User: At the heart of this site is a target histidine, with several antibody side chains gathered around it. The target is a PqqD family protein from a Gemmatimonadales bacterium.

Target sequence: MGSSTVYSRVPGIEVAPMQGESILFDPTTNRFCLLNDTAAAVWEHLANPATIEQISAELLIHFEAPAPAQVEQDVRAALEQFIELAFVAPEVAA

Starting antibody Fv: VH: EVQLQQSGAELVKPGASVKLSCTSSGFTLTSHIIQWVKQRPEEGLEWIGRIDPKKGSIKYDPKFQGKATITVDTSSNTAYLQLNSLTSEDTALYYCTRLNVYTGEILEYWGQGTLVTVSA VL: DIQMTQSPASLSASVGETVTITCRASGNIFSLVSWFQQKQGKSPQLLVYSASRLADGVPSRFSGSGSGTQYSLKINSLQPEDFGTYYCQHLLNTPWTFGGGTKLEIK

A model of the two together, with the target as the first chain:
């Protein structure tokens, strides 16, 4: 995944609470994903289309991460999972 | 159009407290971080602190711990800065800013500033 | 706490010249740096965010660069409206400190 690639949420993905955590659910495929803190933050910041660099910067501002160097890799891992589940898709640059 | 309107100038005596306001139009405060910044005459910018209403998080520069209190009233879209136990060192222009982090950009908008003058 | 050391503190230049202002962070700030311009008697205005991204409406003669602990703001072909004071600010861990400022004056 390139840092210049813009990612966006796939329409129709639902968020549901689960015992202090959240899940993403696609009612058309019945796929779901339990959100850890990082994944939940990545999903929240995709309310607008964004690049890995933009998501990473926003997370660093909000969380004051104890290991800032690791944040981009954690964002990348969450996005890869979302893409595999078809919850997030890359956009073609105009 | 997005605007931050700050309250008017204050002339106060040493030892008093003041509460400055910063009202937003064109957006809700829960999606933005609000910062407060001090600028003494002919000096640079000093970061006071910020409030993240969405996370309920407030942080201060240690130099302002106990001096400044930042609050927000989301129903009126207004952020506040209270300054306690004023001295001449508190004479300054005080800015509020909003930081937009959820749009995929890190944009920062500044209010017009409020002058606080502490007169012995 | 991360400190921002900005240089030079003041700078004289003529219209048409190119100038560069630098900020050095006391630790890696992962490009979380913004640059602001403050004209006399006015509020600061955002020029650059995320080290190199121009804010909307900022002329392309402004550019930001850098990584790690070293960052720069470059102004090509200075115009009369560019004179004023410039500041950097980091947005990593709080406090979100500013650099000391660079006053850019007409020669």
């Amino acid at each position: 995944m390139g840092s210049s690639t813009v990612y966006s949420r796939v329409p129709g993905i639902e968020v549901a609470p689960m015992q202090g955590e959240s899940i993403l659910f696609d009612p058309t495929t019945n796929r779901f994903c339990l959100l850890n803190d990082t994944a939940a933050a990545v999903w929240e910041h995709l309310a607008n289309p964004a690049t890995i660099e933009q998501i990473s910067a926003e997370l660093l501002i909000h969380f004051e991460a104890p290991a800032p160097a690791q944040v981009e890799q954690d964002v990348r891992a969450a996005l890869e999972q979302f893409i595999e589940l078809a919850f997030v898709a890359p956009e073609v640059a105009a | 159009e997005v605007q931050l309107q700050q309250s008017g100038a204050e002339l106060v005596k040493p030892g008093a407290s003041v509460k400055l306001s910063c009202t937003s139009s064109g957006f809700t405060l829960t999606s933005h971080i609000i910062q407060w910044v001090k600028q003494r005459p002919e000096e640079g910018l000093e970061w006071i602190g910020r409030i993240d209403p969405k996370k309920g998080s407030i942080k201060y520069d240690p130099k302002f711990q106990g001096k400044a209190t930042i609050t927000v009233d989301t129903s009126s879209n207004t952020a506040y800065l209270q300054l306690n136990s004023l001295t001449s060192e508190d004479t300054a222009l005080y800015y509020c800013t909003r930081l937009n982090v959820y749009t995929g950009e890190i944009l920062e908008y500044w209010g017009q500033g409020t002058l606080v003058t502490v007169s012995a | 706490d991360i400190q921002m050391t900005q240089s030079p503190a003041s700078l004289s230049a003529s219209v048409g010249e190119t100038v560069t202002i630098t900020c050095r962070a006391s630790g890696n700030i992962f490009s979380l740096v913004s640059w602001f311009q403050q004209k006399q008697g006015k509020s600061p205005q955002l020029l650059v965010y995320s080290a190199s991204r121009l804010a909307d409406g900022v002329p392309s003669r402004f550019s930001g660069s850098g990584s790690g602990t070293q960052y720069s703001l470059k102004i090509n072909s200075l115009q009369p409206e560019d004179f004023g004071t410039y500041y950097c600010q980091h947005l990593l861990n709080t406090p979100w400190t500013f650099g000391g400022g660079t006053k850019l004056e007409i020669k």

How do they meet?

Expert: Every structure here is a model, and every effect on binding is computed from it, not measured. Numbering is sequential along each chain. That histidine, H62, touches VH I33, D52, K55 and V101. Beside it, the target's helical A57, L60 and I61 form a hydrophobic patch under VL L32, L91, L92 and W96. VL F30 covers target P68 and A69, while VL T94 hydrogen-bonds to target E64.

User: The first round is VH T103P, in CDR-H3. The threonine only grazes target N48.

Expert: It is predicted to impair binding and is dropped. No reliable pose emerges. Proline restricts the backbone, which may not suit the loop with its present neighbors.

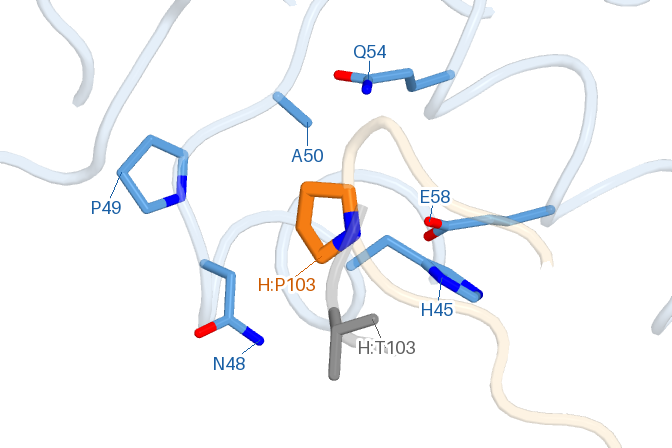
VH T103P overlaid on the parent's pose near target H45, N48, A50, Q54 and E58, with the old side chain gray, the new one orange and target residues blue. Only one of the repeated predictions is pictured each time, with dashes for its possible hydrogen bonds; the text follows the consensus of the predictions, so the two can differ.

User: And VH Y102Q next door? That tyrosine also just brushes target N48.

Expert: The two rank about level, so the parent sequence stays. Glutamine lightly touches target E58, and VH G104 loses its backbone hydrogen bond to target Q54. The ring apparently contributes little.

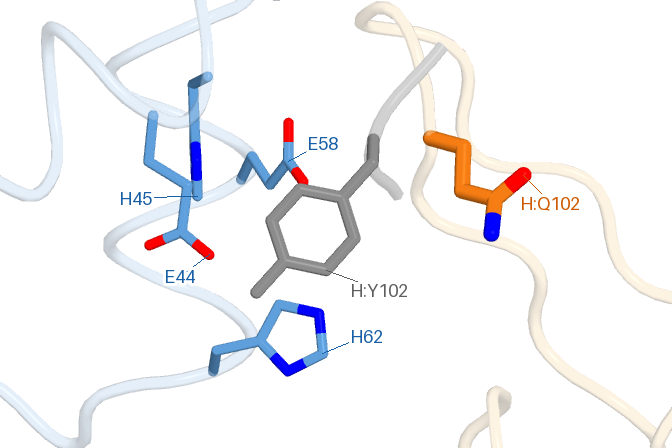
VH Y102Q with target E44, H45, E58 and H62.

User: In CDR-H2, VH K55 lies against target H62 and F63 and hydrogen-bonds to the H62 backbone. What does K55Y do?

Expert: It is predicted to boost binding and becomes the parent sequence. Tyrosine still covers H62 and F63, but hydrogen-bonds to target H45 instead. VH K59 now meets target E64 and VL N93 bonds to the target's A65 backbone, though the VH G104 bond goes. A ring with a polar tip plausibly suits this aromatic, partly polar corner.

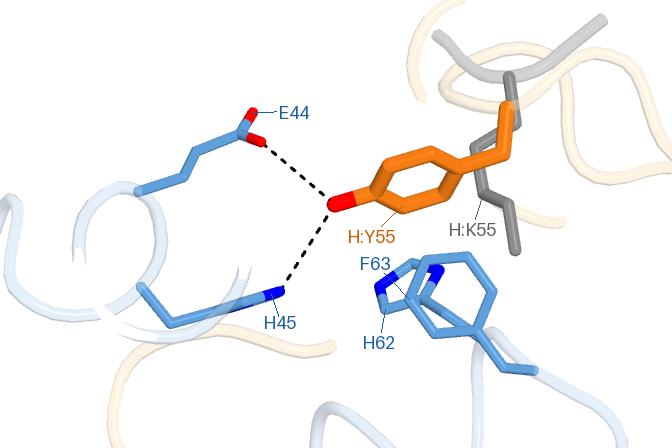
VH K55Y with target E44, H45, H62 and F63.

User: Next is VH Y55F + VH I106L + VL R53Y + VL L91G. Besides that tyrosine's contacts, I106 rests on target I61, R53 skims target Q54, and L91 skims target L60 and I61.

Expert: This scores far below the parent sequence, with no dependable pose, and is discarded. Losing the tyrosine hydroxyl or leaving a gap at VL 91 could matter, but the changes cannot be separated.

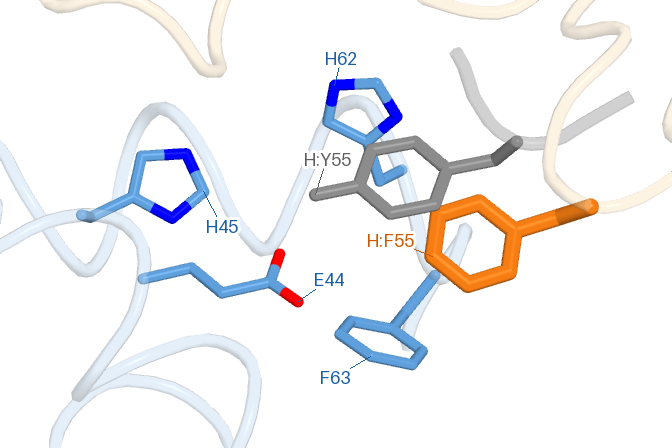
VH Y55F with target E44, H45, H62 and F63.

User: What about V101T + Y102Q + T103P + E105D, all in VH? V101 sits against target E58 and I61, and Y102 grazes N48 and E58. T103 now contacts N48 and bonds to E58 through its backbone. E105 has no lasting contact.

Expert: The set is predicted to improve binding and is carried forward. T101 hydrogen-bonds to target E58 and H62 while still touching I61. The Q102 backbone bonds to E58, P103 nestles against target H45, A50, Q54 and E58, and D105 makes no stable contact. Threonine offers valine's shape plus a hydroxyl, which should suit these polar partners. No change can take sole credit, but since T103P alone ranks lower in the starting design, proline's value seems to depend on its surroundings.

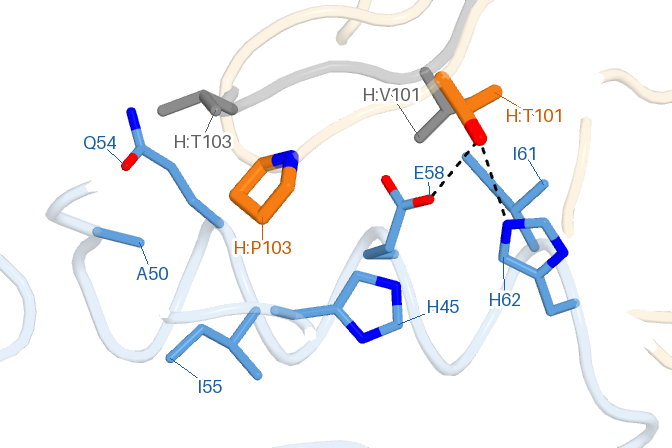
VH T103P and V101T with target H45, A50, Q54, E58, I61 and H62.

User: Then comes D52N + Y55K + Q102Y + P103G in VH. D52 hydrogen-bonds to target H62, and Y55, still over H62 and F63, now bonds to target E44. Q102 and P103 sit as you describe.

Expert: A large drop in binding is predicted, so the parent sequence stands. The model cannot place the antibody confidently. The changes probably disturb both the H62 contacts and the shape of CDR-H3.

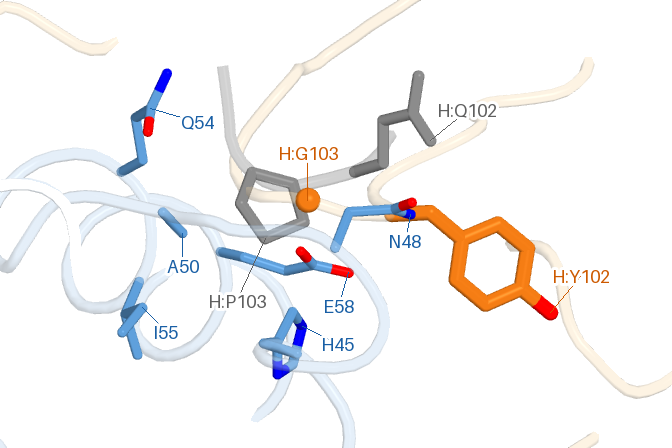
VH P103G and Q102Y with target H45, N48, A50, Q54 and E58.

User: How does VH I33T + VH Y55S + VL F30L + VL L32S fare? I33 touches target H62, Y55 touches E44, H62 and F63, F30 covers P68 and A69, and L32 covers A57, L60 and I61.

Expert: It ranks far lower, lacks a convincing pose and is not kept. Every replacement is smaller, so hydrophobic cover is likely lost in several places at once.

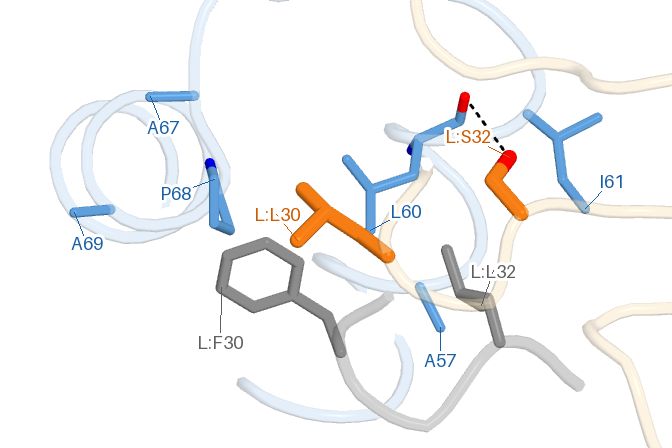
VL F30L and L32S with target A57, L60, I61, P68 and A69.

User: Take VH P103G + VL N93G. The proline contacts target H45, A50, Q54 and E58. The asparagine lies against target E64 and A65, bonding to the A65 backbone.

Expert: The pair is predicted to destabilize the complex and is set aside. G103 merely grazes Q54, and G93 merely grazes E64. VH T101 presses against E58, but VH Q102 loses its bond there and VH K59 leaves E64. Both glycines remove surface and may loosen their loops; their shares are unclear.

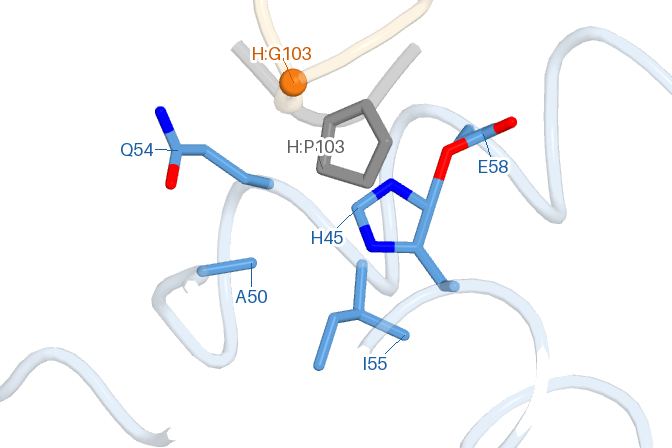
VH P103G with target H45, A50, Q54 and E58.

User: VL W96, in CDR-L3, rests on target I61. What happens with W96R?

Expert: This single change is predicted to diminish binding sharply, and tryptophan stays. No trustworthy pose is found. Putting a charge where a broad ring meets isoleucine is probably costly, and the ring may also support VH–VL pairing.

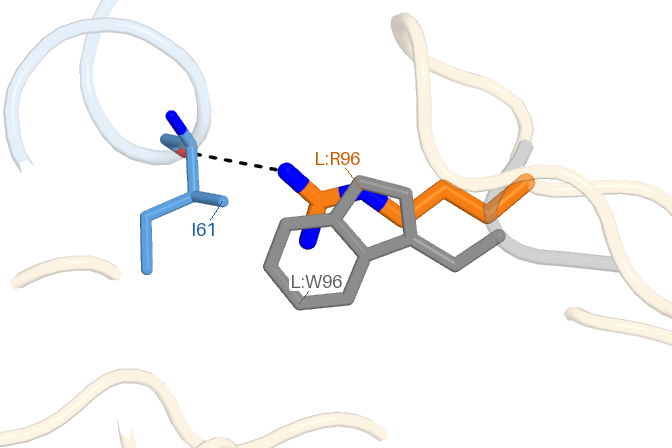
VL W96R with target I61.

User: And VH D52L + VH T101K? Both old residues hydrogen-bond to target H62, and T101 also bonds to E58 and touches I61.

Expert: The variant scores far below the parent sequence, which is retained. Its pose is unresolved. Leucine's side chain cannot hydrogen-bond, and lysine may be too long here, even with a glutamate nearby.

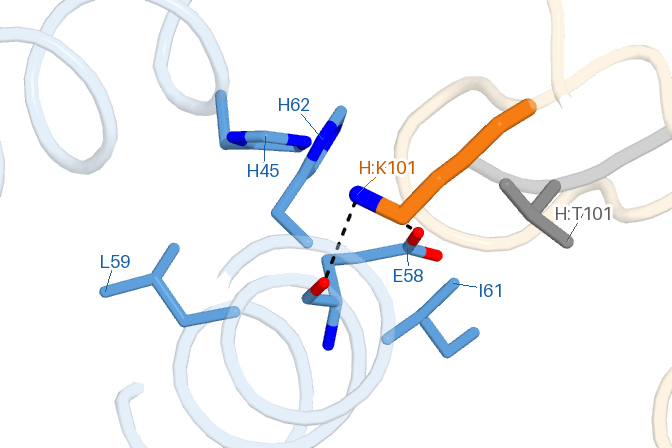
VH T101K with target H45, E58, I61 and H62.

User: VL T94 leans on target E64 and hydrogen-bonds to it through backbone and side chain. What of T94S?

Expert: Predicted binding is essentially unchanged, and the parent sequence keeps threonine. Serine preserves the bonding but not the packing, suggesting the methyl group is dispensable.

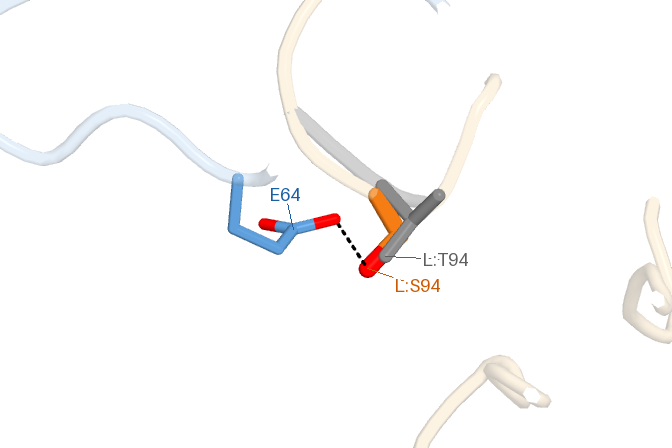
VL T94S with target E64.

User: VH K54 forms a salt bridge with target E44. How does K54R compare?

Expert: It scores about the same and is not adopted. Arginine keeps the bridge, and VH Y55 gains a bond to target H45. Either positive side chain seems to serve.

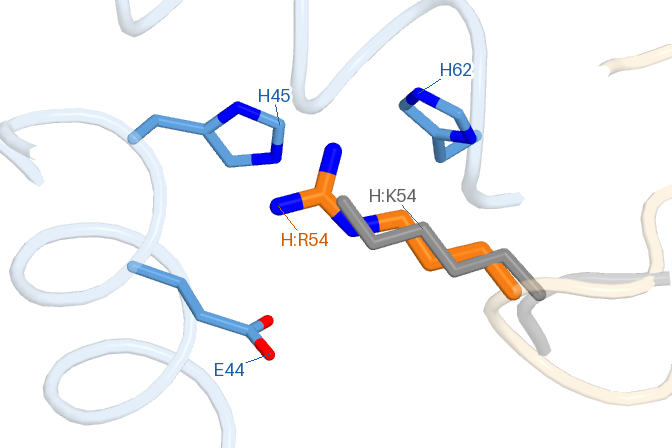
VH K54R with target E44, H45 and H62.

User: Consider VH I33T + VH D52Y + VL F30W + VL T94P. I33 and D52 engage target H62, F30 covers P68 and A69, and T94 bonds to E64.

Expert: The combination is predicted to impair binding severely and is dropped. There is no credible pose to inspect. Proline lacks both the backbone NH and the hydroxyl, and the larger rings may crowd the interface, but no culprit is isolated.

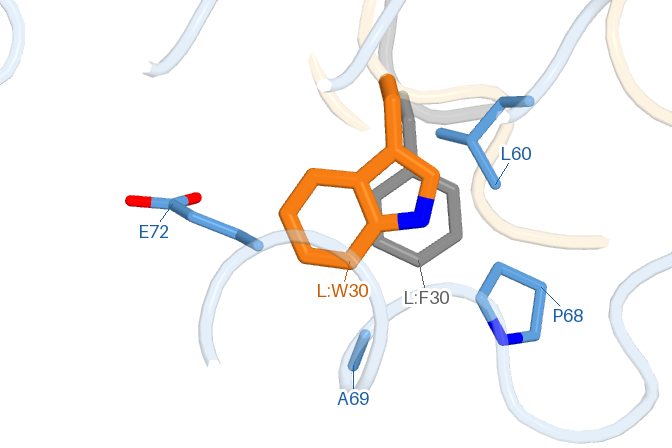
VL F30W overlaid on the parent's pose, with target L60, P68, A69 and E72.

User: What about VH P53L + VL L92V? P53 has no consistent target contact, while L92 touches target L60 and P68.

Expert: This ranks higher and becomes the parent sequence. L53 makes no steady contact either, and V92 keeps only P68. Elsewhere, VH R50 gains a salt bridge to target E64, VH K54 reaches H62, and VH Y55 bonds to H45. VH I106 lets go of target I61, and VL N93 of E64. The changed residues' own contacts do not explain the gain; CDR-H2 may settle differently.

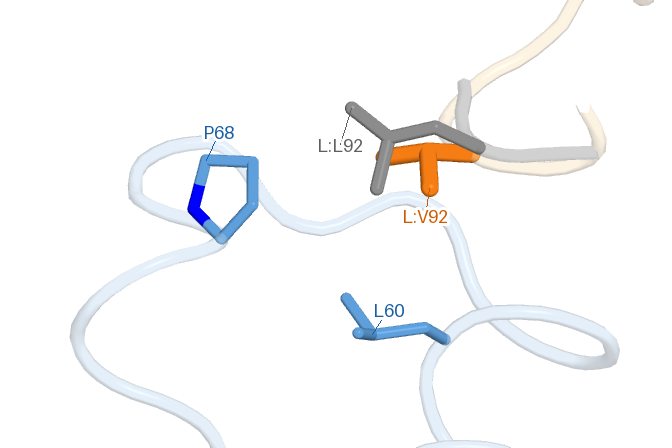
VL L92V with target L60 and P68.

User: And VH Y55T + VL L32I + VL L91K + VL W96I? Y55 engages target H45, H62 and F63, L32 covers A57, L60 and I61, L91 skims L60 and I61, and W96 rests on I61.

Expert: It is predicted to destabilize the complex greatly and is not kept. The pose is too uncertain to read. Removing aromatic rings and adding a charge beside the hydrophobic patch are plausible causes.

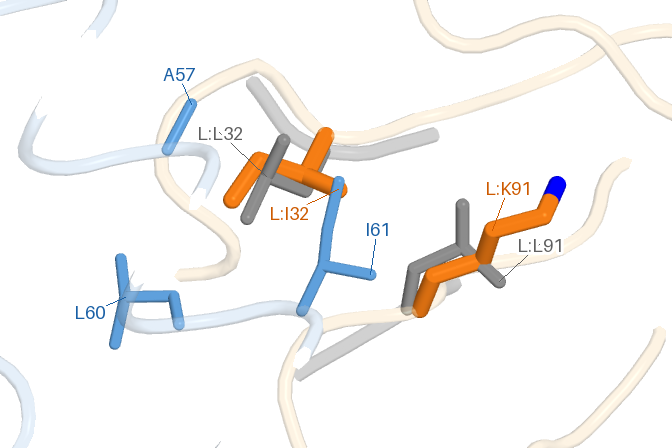
VL L32I and L91K overlaid on the parent's pose, with target A57, L60 and I61.

User: Which design ranks highest overall?

Expert: The one carrying VH P53L + K55Y + V101T + Y102Q + T103P + E105D and VL L92V. It scores far above the start, with a confidently predicted interface.

Its sequence: VH: EVQLQQSGAELVKPGASVKLSCTSSGFTLTSHIIQWVKQRPEEGLEWIGRIDLKYGSIKYDPKFQGKATITVDTSSNTAYLQLNSLTSEDTALYYCTRLNTQPGDILEYWGQGTLVTVSA VL: DIQMTQSPASLSASVGETVTITCRASGNIFSLVSWFQQKQGKSPQLLVYSASRLADGVPSRFSGSGSGTQYSLKINSLQPEDFGTYYCQHLVNTPWTFGGGTKLEIK

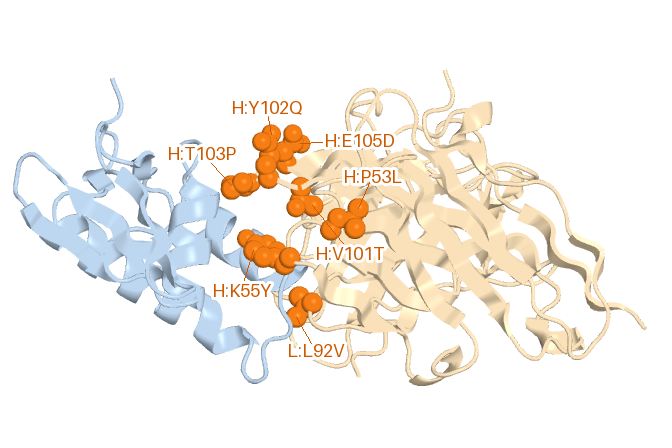
The final complex, with the target pale blue, the binder pale orange and side chains that differ from the start as orange spheres.

User: So what does this target want from a binder?

Expert: The predictions favor surrounding target H62 with short hydrogen-bonding side chains at VH 52 and 101, isoleucine at VH 33 and tyrosine at VH 55. They favor hydrophobic cover from VL F30, L32, V92 and W96 over target A57, L60, I61, P68 and A69. The target's glutamates suit a positive residue at VH 54 for E44, VH R50 and a small hydroxyl residue at VL 94 for E64, and VH T101 and the Q102 backbone for E58. VH P103 fits nearby, but is favored only alongside its accompanying changes.

The clearest thing to avoid is arginine at VL 96. On the weaker evidence of combined changes, the predictions also disfavor shrinking the hydrophobic cover, removing the hydrogen-bond partners of H62, and putting glycine at VH 103 or VL 93.